Side-chain replacements in a minibinder against the methyltransferase PhcB

PhcB is a bacterial methyltransferase that depends on S-adenosyl-L-methionine (SAM). The site addressed here was a helical surface in the C-terminal part of the sequence shown, and the binder was a helical miniprotein of 68 residues.

Target sequence: MADSRVKSNLRNTWESAAPGWSKWEHVFATNLSCATDTLIDMAGIRPGMRVLDLACGAGSQSIQAAMRVGAGGEVVASDISGTMLEHVRRNAARAGLQNIQTLECAADELDETLAPFDAAMCRLGLMLFPSPSEALEAVRRALKPGARFAALVFTTPANNPFMAQPMAILLRHAGKSPPAPGQPGIFALGGDGVLERLMNDSGLSDVKTQHVRAQLVLPSAFDALQLMQEAAGAYRAVIADLDVAAKLSAWNDVYECLKQFDVGEGFKAELELIIGSGARPR

Starting binder: SRKGLMERMRADGELREYAEMIQYTLNNNGLTEEDFENMTPDELDQFLFFVFLAFPEVDRAEMIRLVS

A model of the two together, with the target as the first chain:
């Protein structure tokens, strides 16, 4: 059972991360566009549908889904951070879209009086929820019978060296261990069968999974360092309590690590992701 | 001495840009103005490395002169 203190801490974390995340949203929009199309397809999203985008962040996937459903459909972009939703509204206006609504709430607190959704999706959020199972149960209740939910998460540390190796460096500098199994984290849901079992255990049916690959492309390893420092609050939080010398040393080691992906034509890092989808039973 | 330096640079129209570069770099590395004021020479050298990565066009000799 997620309590109000856990939700308040999560809200504060994402509120502080929102400006940096929004600055880098265009990188995610471009580099994850194909993976996001697959997510939208696996969620069963079609023209005219009313779609829930859970933990939408700055909303590049909400915009992509809004274009898919067209003017006859709509997207409800939901996030715990009101600051993120301000960026969603700004980005939707910049894109000329009028079919995105915002909803500030925790993933497991969806209002039962909301009109049922034709589909739902969650890109890179589910693995970070305090209780993914409670969130999935809430989404299931918010869907029409037979409608689908799809989530996209990272697979394993071994298959995501760009995400994993800097985190390992920061943890080592801080004298910390990775999260225990079952705790929220970037890789919490990416192991063999984990996402499928979670969805089945949360009451979704006809569960399907698909691996997808993407490539993060940036001008340089320093741009990648800035992205981690500005957009990925979990990385900064690991070393927040270290002294000046230790913080500078840790970031220097991360920068040296990131240079491995700088291939002379710019920074290129492989991402391996998994999409799981399931339907609300009829 | 770096005590009060950020405030003095912000007040000087010609030095304000240097203060902005330093503040940006402090923020990205999770450091405060107090941290900057109290850096050892080795810490300052490593900090300036990040300043010059972020702002490659800066007059490096002038930045070093101002903060040393």
């Amino acid at each position: 059972m997620a309590d109000s203190r856990v939700k308040s801490n999560l809200r504060n974390t994402w509120e502080s991360a929102a400006p940096g995340w929004s600055k880098w949203e265009h990188v995610f929009a471009t580099n994850l566009s194909c993976a996001t199309d697959t997510l939208i397809d696996m969620a069963g999203i079609r023209p005219g549908m009313r779609v829930l985008d859970l933990a939408c962040g700055a909303g590049s996937q909400s915009i992509q889904a809004a274009m898919r459903v067209g003017a006859g459909g709509e997207v409800v972009a939901s996030d715990i951070s009101g600051t993120m939703l301000e960026h969603v509204r700004r980005n939707a206006a910049r894109a000329g879209l009028q079919n995105i609504q915002t909803l500030e709430c925790a993933a497991d607190e969806l209002d039962e009086t909301l009109a049922p959704f034709d589909a739902a999706m969650c890109r890179l959020g589910l693995m970070l929820f305090p209780s993914p199972s409670e969130a999935l149960e809430a989404v299931r209740r918010a869907l029409k019978p037979g409608a689908r939910f799809a989530a996209l998460v990272f697979t394993t540390p071994a298959n995501n060296p760009f995400m994993a190796q800097p985190m390992a460096i920061l943890l080592r500098h801080a004298g910390k261990s990775p999260p225990a199994p079952g705790q929220p984290g970037i890789f919490a849901l990416g192991g063999d069968g984990v996402l499928e079992r979670l969805m089945n255990d949360s009451g979704l049916s006809d569960v399907k999974t698909q691996h997808v690959r993407a490539q993060l492309v940036l001008p340089s390893a320093f741009d990648a360092l800035q992205l981690m420092q500005e957009a990925a609050g979990a990385y900064r939080a690991v070393i927040a309590d270290l002294d000046v010398a230790a913080k500078l040393s840790a970031w220097n080691d991360v920068y040296e690590c990131l240079k491995q992906f700088d291939v002379g034509e710019g920074f290129k890092a492989e991402l391996e992701l998994i999409i799981g989808s399931g339907a609300r039973p009829r | 001495s770096r005590k009060g330096l950020m405030e003095r640079m912000r007040a000087d129209g010609e030095l304000r840009e240097y203060a902005e570069m330093i503040q940006y770099t402090l923020n990205n590395n999770g450091l405060t103005e107090e941290d900057f004021e109290n850096m050892t020479p080795d810490e300052l050298d490593q900090f300036l490395f990040f300043v010059f990565l972020a702002f490659p066009e800066v007059d490096r000799a002038e930045m070093i002169r101002l903060v040393s």

The site combined a largely hydrophobic patch, formed by the target's Phe222, Leu225, Val244, Leu248, Trp251 and Tyr255, with a polar edge around Gln229, Glu230 and Arg236. In the starting model, the binder's second helix lay along that edge, its fourth helix covered the patch, and the stretch between them gathered around the target's Val244.

Nothing here was measured: the structures were computed, and each change in binding reflects how a prediction rated that variant's interface. Every variant was built on and compared with the baseline, meaning the best design up to that point. All replacements were in the binder.

The variant carrying Asn27→Asp and Asn28→Asp was predicted to outperform the starting design. Asn27 had only grazed the target's Arg236, whereas both aspartates hydrogen-bonded to it through their backbones. Asp28 kept the backbone bond to the target's Gln229, but gave up a hydrogen bond to Glu230 and placed a like charge beside it. Attraction to the positive arginine may have outweighed that repulsion, although neither replacement could be credited alone. Both were carried into the new baseline.

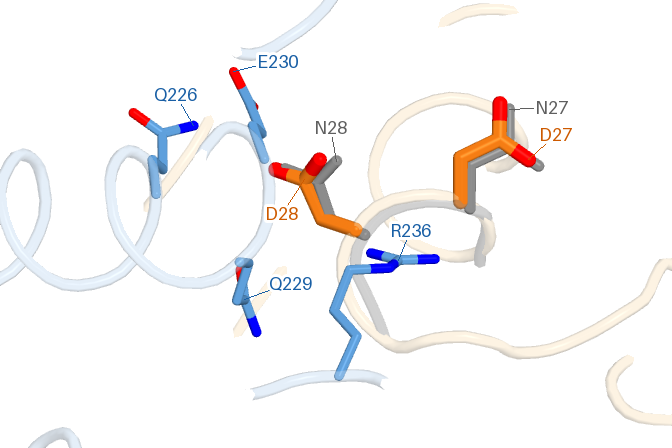
Asn27→Asp and Asn28→Asp near the target's Gln229, Glu230 and Arg236, with old side chains in gray, new ones in orange and target residues in blue. Throughout, dashed lines are the polar contacts of just the one model drawn; the text counts only contacts that most of the models share.

Combining Asp35→Glu with Gln46→Glu greatly reduced predicted binding. Asp35 had rested against the target's Val244 and Gln46 against Leu248, but the variant could not be placed on the target with confidence. A new charge beside a hydrophobic leucine may have been costly, as may the longer side chain at 35. The baseline was kept.

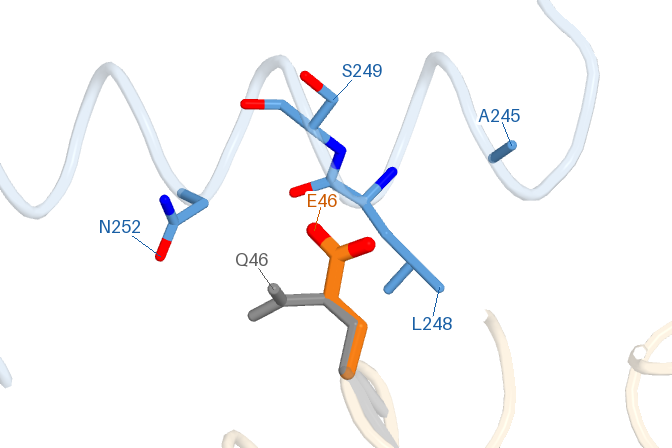
Gln46→Glu laid onto the earlier pose, near the target's Ala245, Leu248 and Asn252.

When introduced into the binder, Phe49→Lys improved predicted binding. The phenylalanine had lain against the target's Tyr255, while the lysine made no lasting contact. The gains came elsewhere: the binder's Glu43 formed a hydrogen bond to the backbone of the target's Ala245, and the binder's Phe47 reached the target's Leu248. Trading the ring for a flexible, water-friendly side chain may have let the fourth helix settle better. Lys49 joined both aspartates in the baseline.

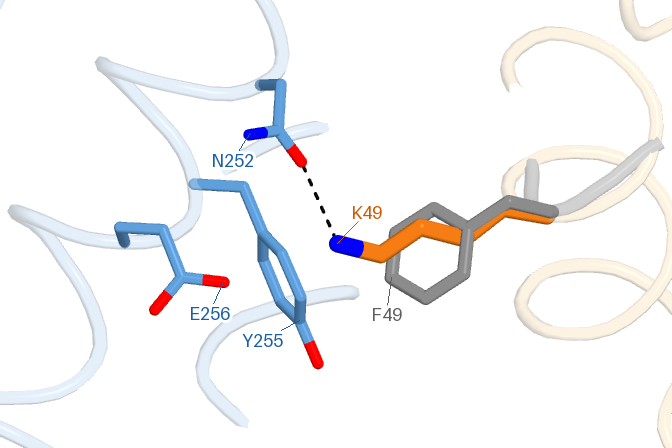
Phe49→Lys near the target's Asn252, Tyr255 and Glu256.

Asp28→Asn together with Asn29→Leu appeared inconsequential for predicted binding. The restored Asn28 hydrogen-bonded to the target's Glu230 and Gln229 but lost the bond to Arg236. Leu29 gave up its predecessor's bond to the target's Gln229, stayed against Trp251 and added a backbone bond to it. Along the fourth helix, Glu43 lost its hydrogen bond but reached the target's Leu248, while Gln46 and Phe47 each lost some packing. These exchanges seemed to cancel, and the baseline stood.

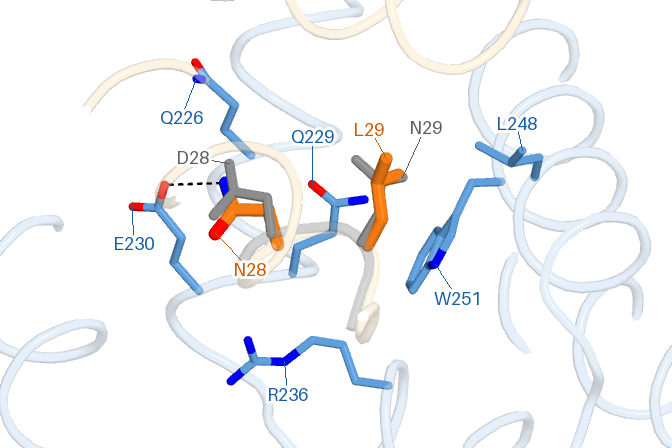
Asp28→Asn and Asn29→Leu near the target's Gln229, Glu230, Arg236 and Trp251.

The pair Asn29→Asp and Asp35→Val fell far below the baseline in predicted binding. No reliable binding arrangement emerged. Asn29 had hydrogen-bonded to the target's Gln229 and touched Trp251, and a charge may have been hard to accommodate beside that ring. Valine might seem a natural partner for the target's Val244, but its branched side chain could have disturbed the binder's third helix. Either could have been responsible, and neither was kept.

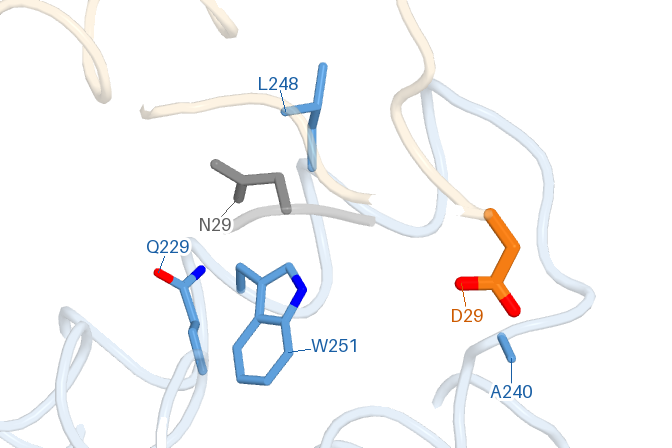
Asn29→Asp laid onto the earlier pose, near the target's Gln229, Leu248 and Trp251.

The predicted effect of Asn29→Tyr with Phe50→Lys was a steep loss of binding. Phe50 had sat in the middle of the site, among the target's Leu225, Leu248, Trp251 and Asn252, and the variant had no dependable position on the target. Burying a lysine among mostly nonpolar groups is usually expensive, though the bulky tyrosine could also have contributed. The baseline was unchanged.

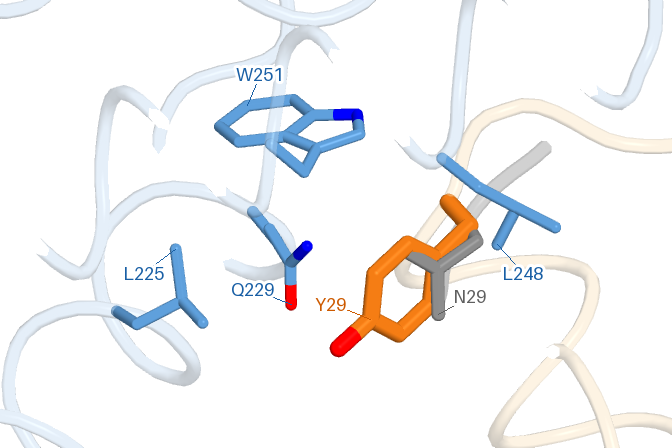
Asn29→Tyr near the target's Leu225, Gln229, Leu248 and Trp251.

Introducing Asn29→Tyr alongside Glu43→Phe severely impaired predicted binding. Again the model could not settle on a complex. Phenylalanine could not have supplied the hydrogen bond from Glu43 to the backbone of the target's Ala245. Tyr29 was shared with the preceding variant, which suggested crowding near the target's Trp251, but it was never tried alone. Both replacements were dropped.

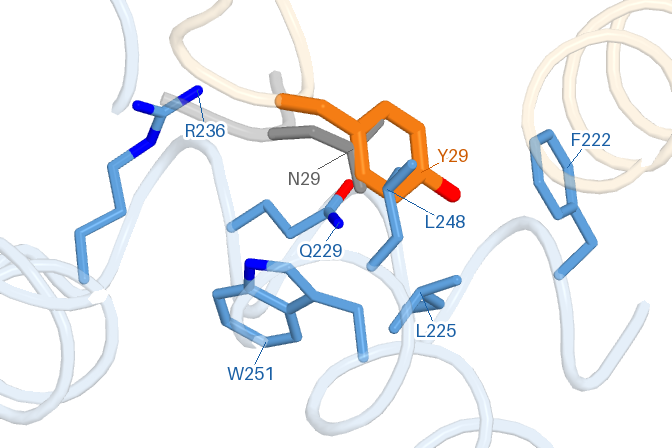
Asn29→Tyr near the target's Gln229, Leu248 and Trp251.

Glu43→Met appeared detrimental to binding in the prediction. Methionine preserved the packing against the target's Val244 and Ala245 but lost the hydrogen bond to the Ala245 backbone. Because this replacement came alone, it suggested that the carboxylate offered something that nonpolar contact did not. The baseline retained Glu43.

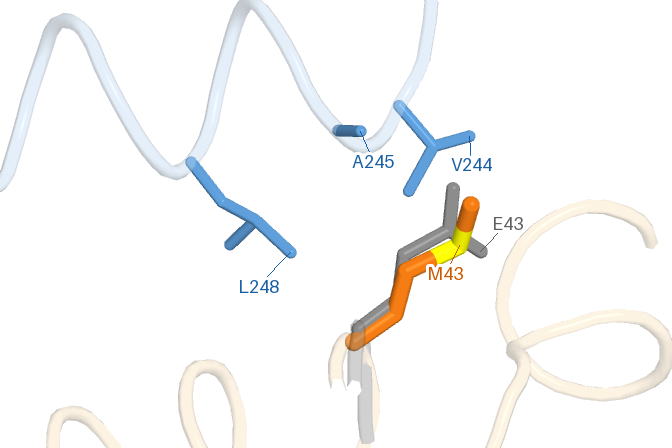
Glu43→Met near the target's Val244, Ala245 and Leu248.

The variant with Asp27→Glu and Leu53→Met roughly matched the baseline in predicted binding. Glu27 kept the negative charge and the backbone bond to the target's Arg236, and Met53 lay against the target's Phe222 and Tyr255 as leucine had. The binder's Gln46 slipped away from the target's Asn252 at little apparent cost. These conservative replacements preserved their own contacts and were not adopted.

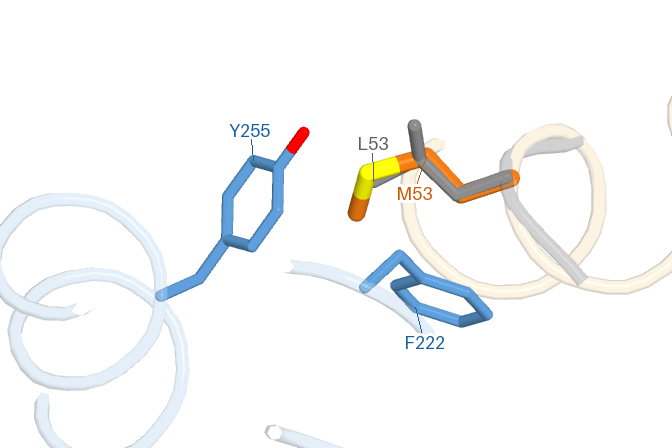
Leu53→Met near the target's Phe222 and Tyr255.

Leu53→Arg did essentially nothing to predicted binding. Arginine still lay against the target's Phe222 and Tyr255, as its long chain and flat tip allow, and added a hydrogen bond to Asn252. However, the binder shifted on the target, and its Gln46 lost touch with that same asparagine. The new bond brought no net gain, so Leu53 stayed.

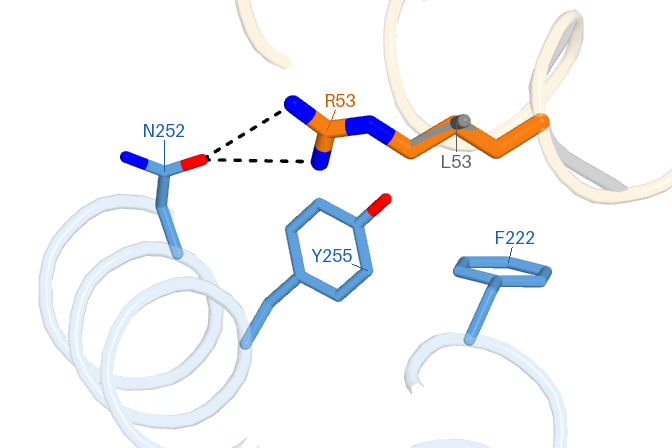
Leu53→Arg near the target's Phe222, Asn252 and Tyr255, with the old binder laid onto the new pose.

Bringing in Leu31→Arg and Phe50→Leu sharply weakened predicted binding. The variant's placement became uncertain. Leu31 had nestled against the target's Val244, Lys247 and Leu248, where arginine would have put a positive charge beside a lysine and hydrophobic groups. Leucine at 50 remained nonpolar but may have underfilled the space left by the ring. Their effects could not be separated, and the baseline held.

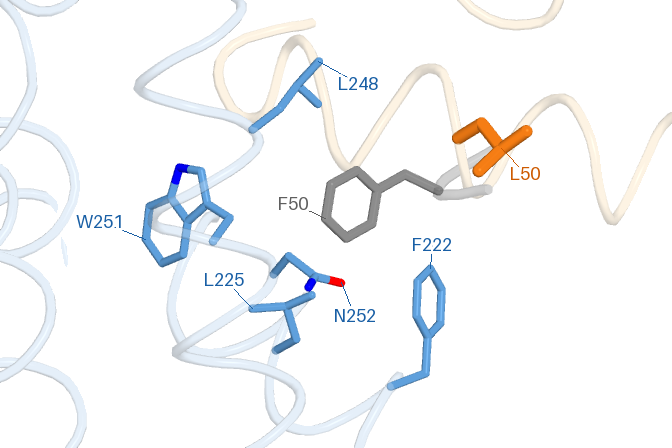
Phe50→Leu among the target's Leu225, Leu248, Trp251 and Asn252.

Met39→Val appeared highly detrimental to predicted binding. Methionine had reached from a binder loop to the target's Val244, which the shorter valine scarcely brushed. The binder's Gln46 also lost contact with the target's Asn252, but that had happened in neutral variants too. Lost reach, or poorer support for the loop, was therefore the likelier explanation. Met39 was retained.

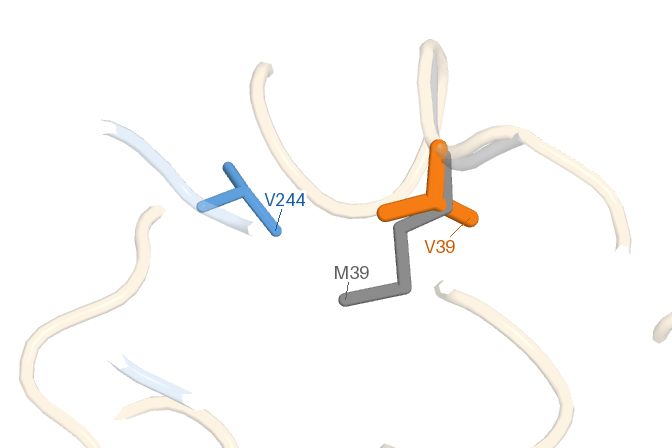
Met39→Val beside the target's Val244.

Tyr24→Ile paired with Asn29→Met was predicted to perform about as well as the baseline. Tyr24 had hydrogen-bonded to the target's Lys23 and Glu230, whereas isoleucine made no persistent contact. Met29 behaved like the earlier leucine, losing the bond to the target's Gln229 while lying against Trp251 and forming a backbone bond to it. The binder's Glu43 also lost its hydrogen bond, and its Gln46 left the target's Asn252. The contacts did not readily explain why so much loss cost so little. The baseline remained.

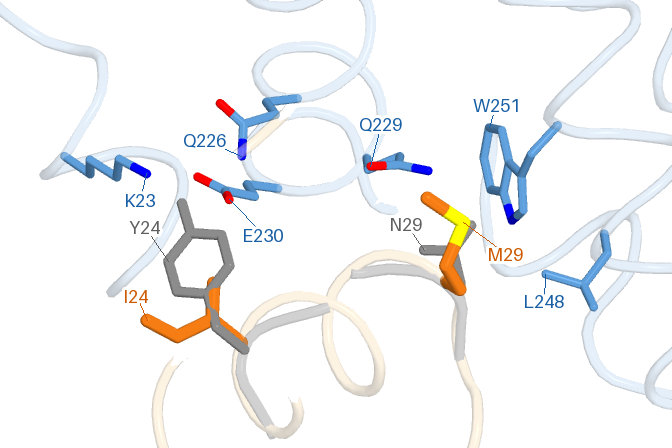
Tyr24→Ile and Asn29→Met near the target's Lys23, Gln229, Glu230 and Trp251.

The effect of Met39→Lys was to reduce predicted binding drastically. The packing against the target's Val244 gave way to a complex that could not be modelled confidently. Lysine has roughly the reach of methionine but ends in a charge. Taken with the valine result, this suggested that position 39 needed both length and nonpolar character, and methionine stayed.

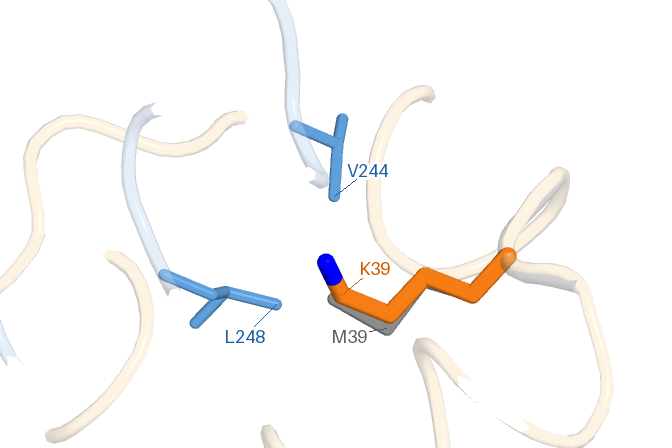
Met39→Lys laid onto the earlier pose, near the target's Val244 and Leu248.

Once introduced, Lys49→Leu strongly impaired predicted binding. Neither side chain held a stable contact with the target, yet the binder's Glu43 lost its bond to the target's Ala245, and the binder's Phe50 lost contact with the target's Leu225. Lysine had now done better than both phenylalanine and leucine. A charged residue here may have helped seat the helix, perhaps through a loose attraction to the target's nearby Glu256, though no direct contact showed this. Lys49 was kept.

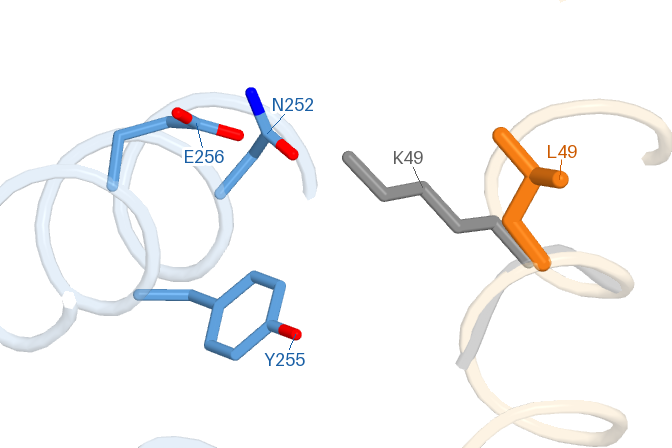
Lys49→Leu near the target's Asn252, Tyr255 and Glu256.

Lys49→Asn with Phe50→Ile appeared very damaging to predicted binding. No trustworthy complex was obtained. The variant removed the charge at 49 and exchanged the ring that had lain among the target's Leu225, Leu248 and Trp251 for a smaller, branched side chain. Either change might have unseated the fourth helix, and neither was carried forward.

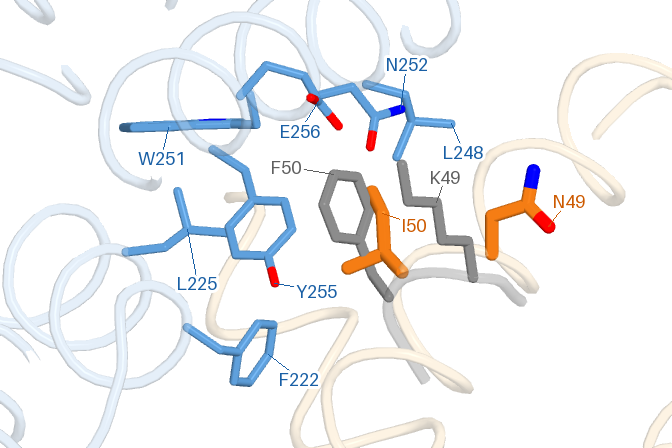
Lys49→Asn and Phe50→Ile near the target's Leu225, Leu248, Trp251 and Tyr255.

The variant carrying Asp35→Pro and Phe50→Leu was predicted to underperform the baseline by a wide margin. It too lacked a well-defined position on the target. Proline may have distorted the third helix where Asp35 had met the target's Val244, while leucine again offered the central patch less surface than phenylalanine. The baseline was left as it was.

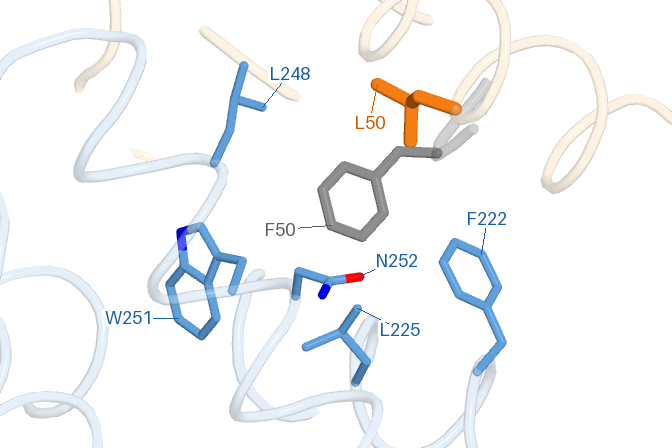
Phe50→Leu laid onto the earlier pose, among the target's Leu225, Leu248, Trp251 and Asn252.

The best design overall carried Asn27→Asp, Asn28→Asp and Phe49→Lys. It was predicted to bind far better than the starting design, and its interface was modelled with confidence.

Final binder: SRKGLMERMRADGELREYAEMIQYTLDDNGLTEEDFENMTPDELDQFLKFVFLAFPEVDRAEMIRLVS

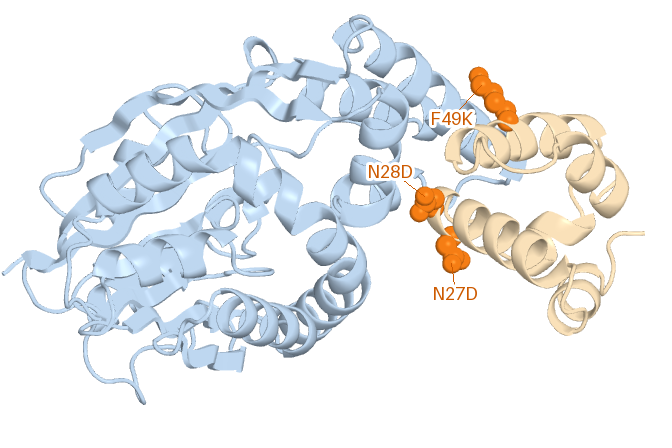
The final complex, with the target in pale blue, the binder in pale orange and the side chains that differ from the start as orange spheres.

Overall, the predictions favored a hydrophobic center with polar residues around it. In the binder, Phe50 covered the target's Leu225, Leu248 and Trp251, while Leu31 and the long, nonpolar Met39 closed around the target's Val244. Shortening or charging position 39 was strongly disfavored. Every variant that altered Leu31, Asp35 or Phe50 also fared much worse, which argued for keeping them, although each of those variants carried a second replacement.

Around that center, the predictions favored acidic residues at binder positions 27 and 28, taken as a pair, near the target's Arg236. They preferred glutamate to methionine at 43, where it could bond to the backbone of the target's Ala245, and lysine to hydrophobic residues at 49. Binder position 53 accepted leucine, methionine or arginine against the target's Phe222 and Tyr255. Position 29 accepted asparagine, leucine or methionine beside the target's Trp251, whereas aspartate or tyrosine there, like glutamate at 46, appeared only in strongly disfavored pairs and warranted caution.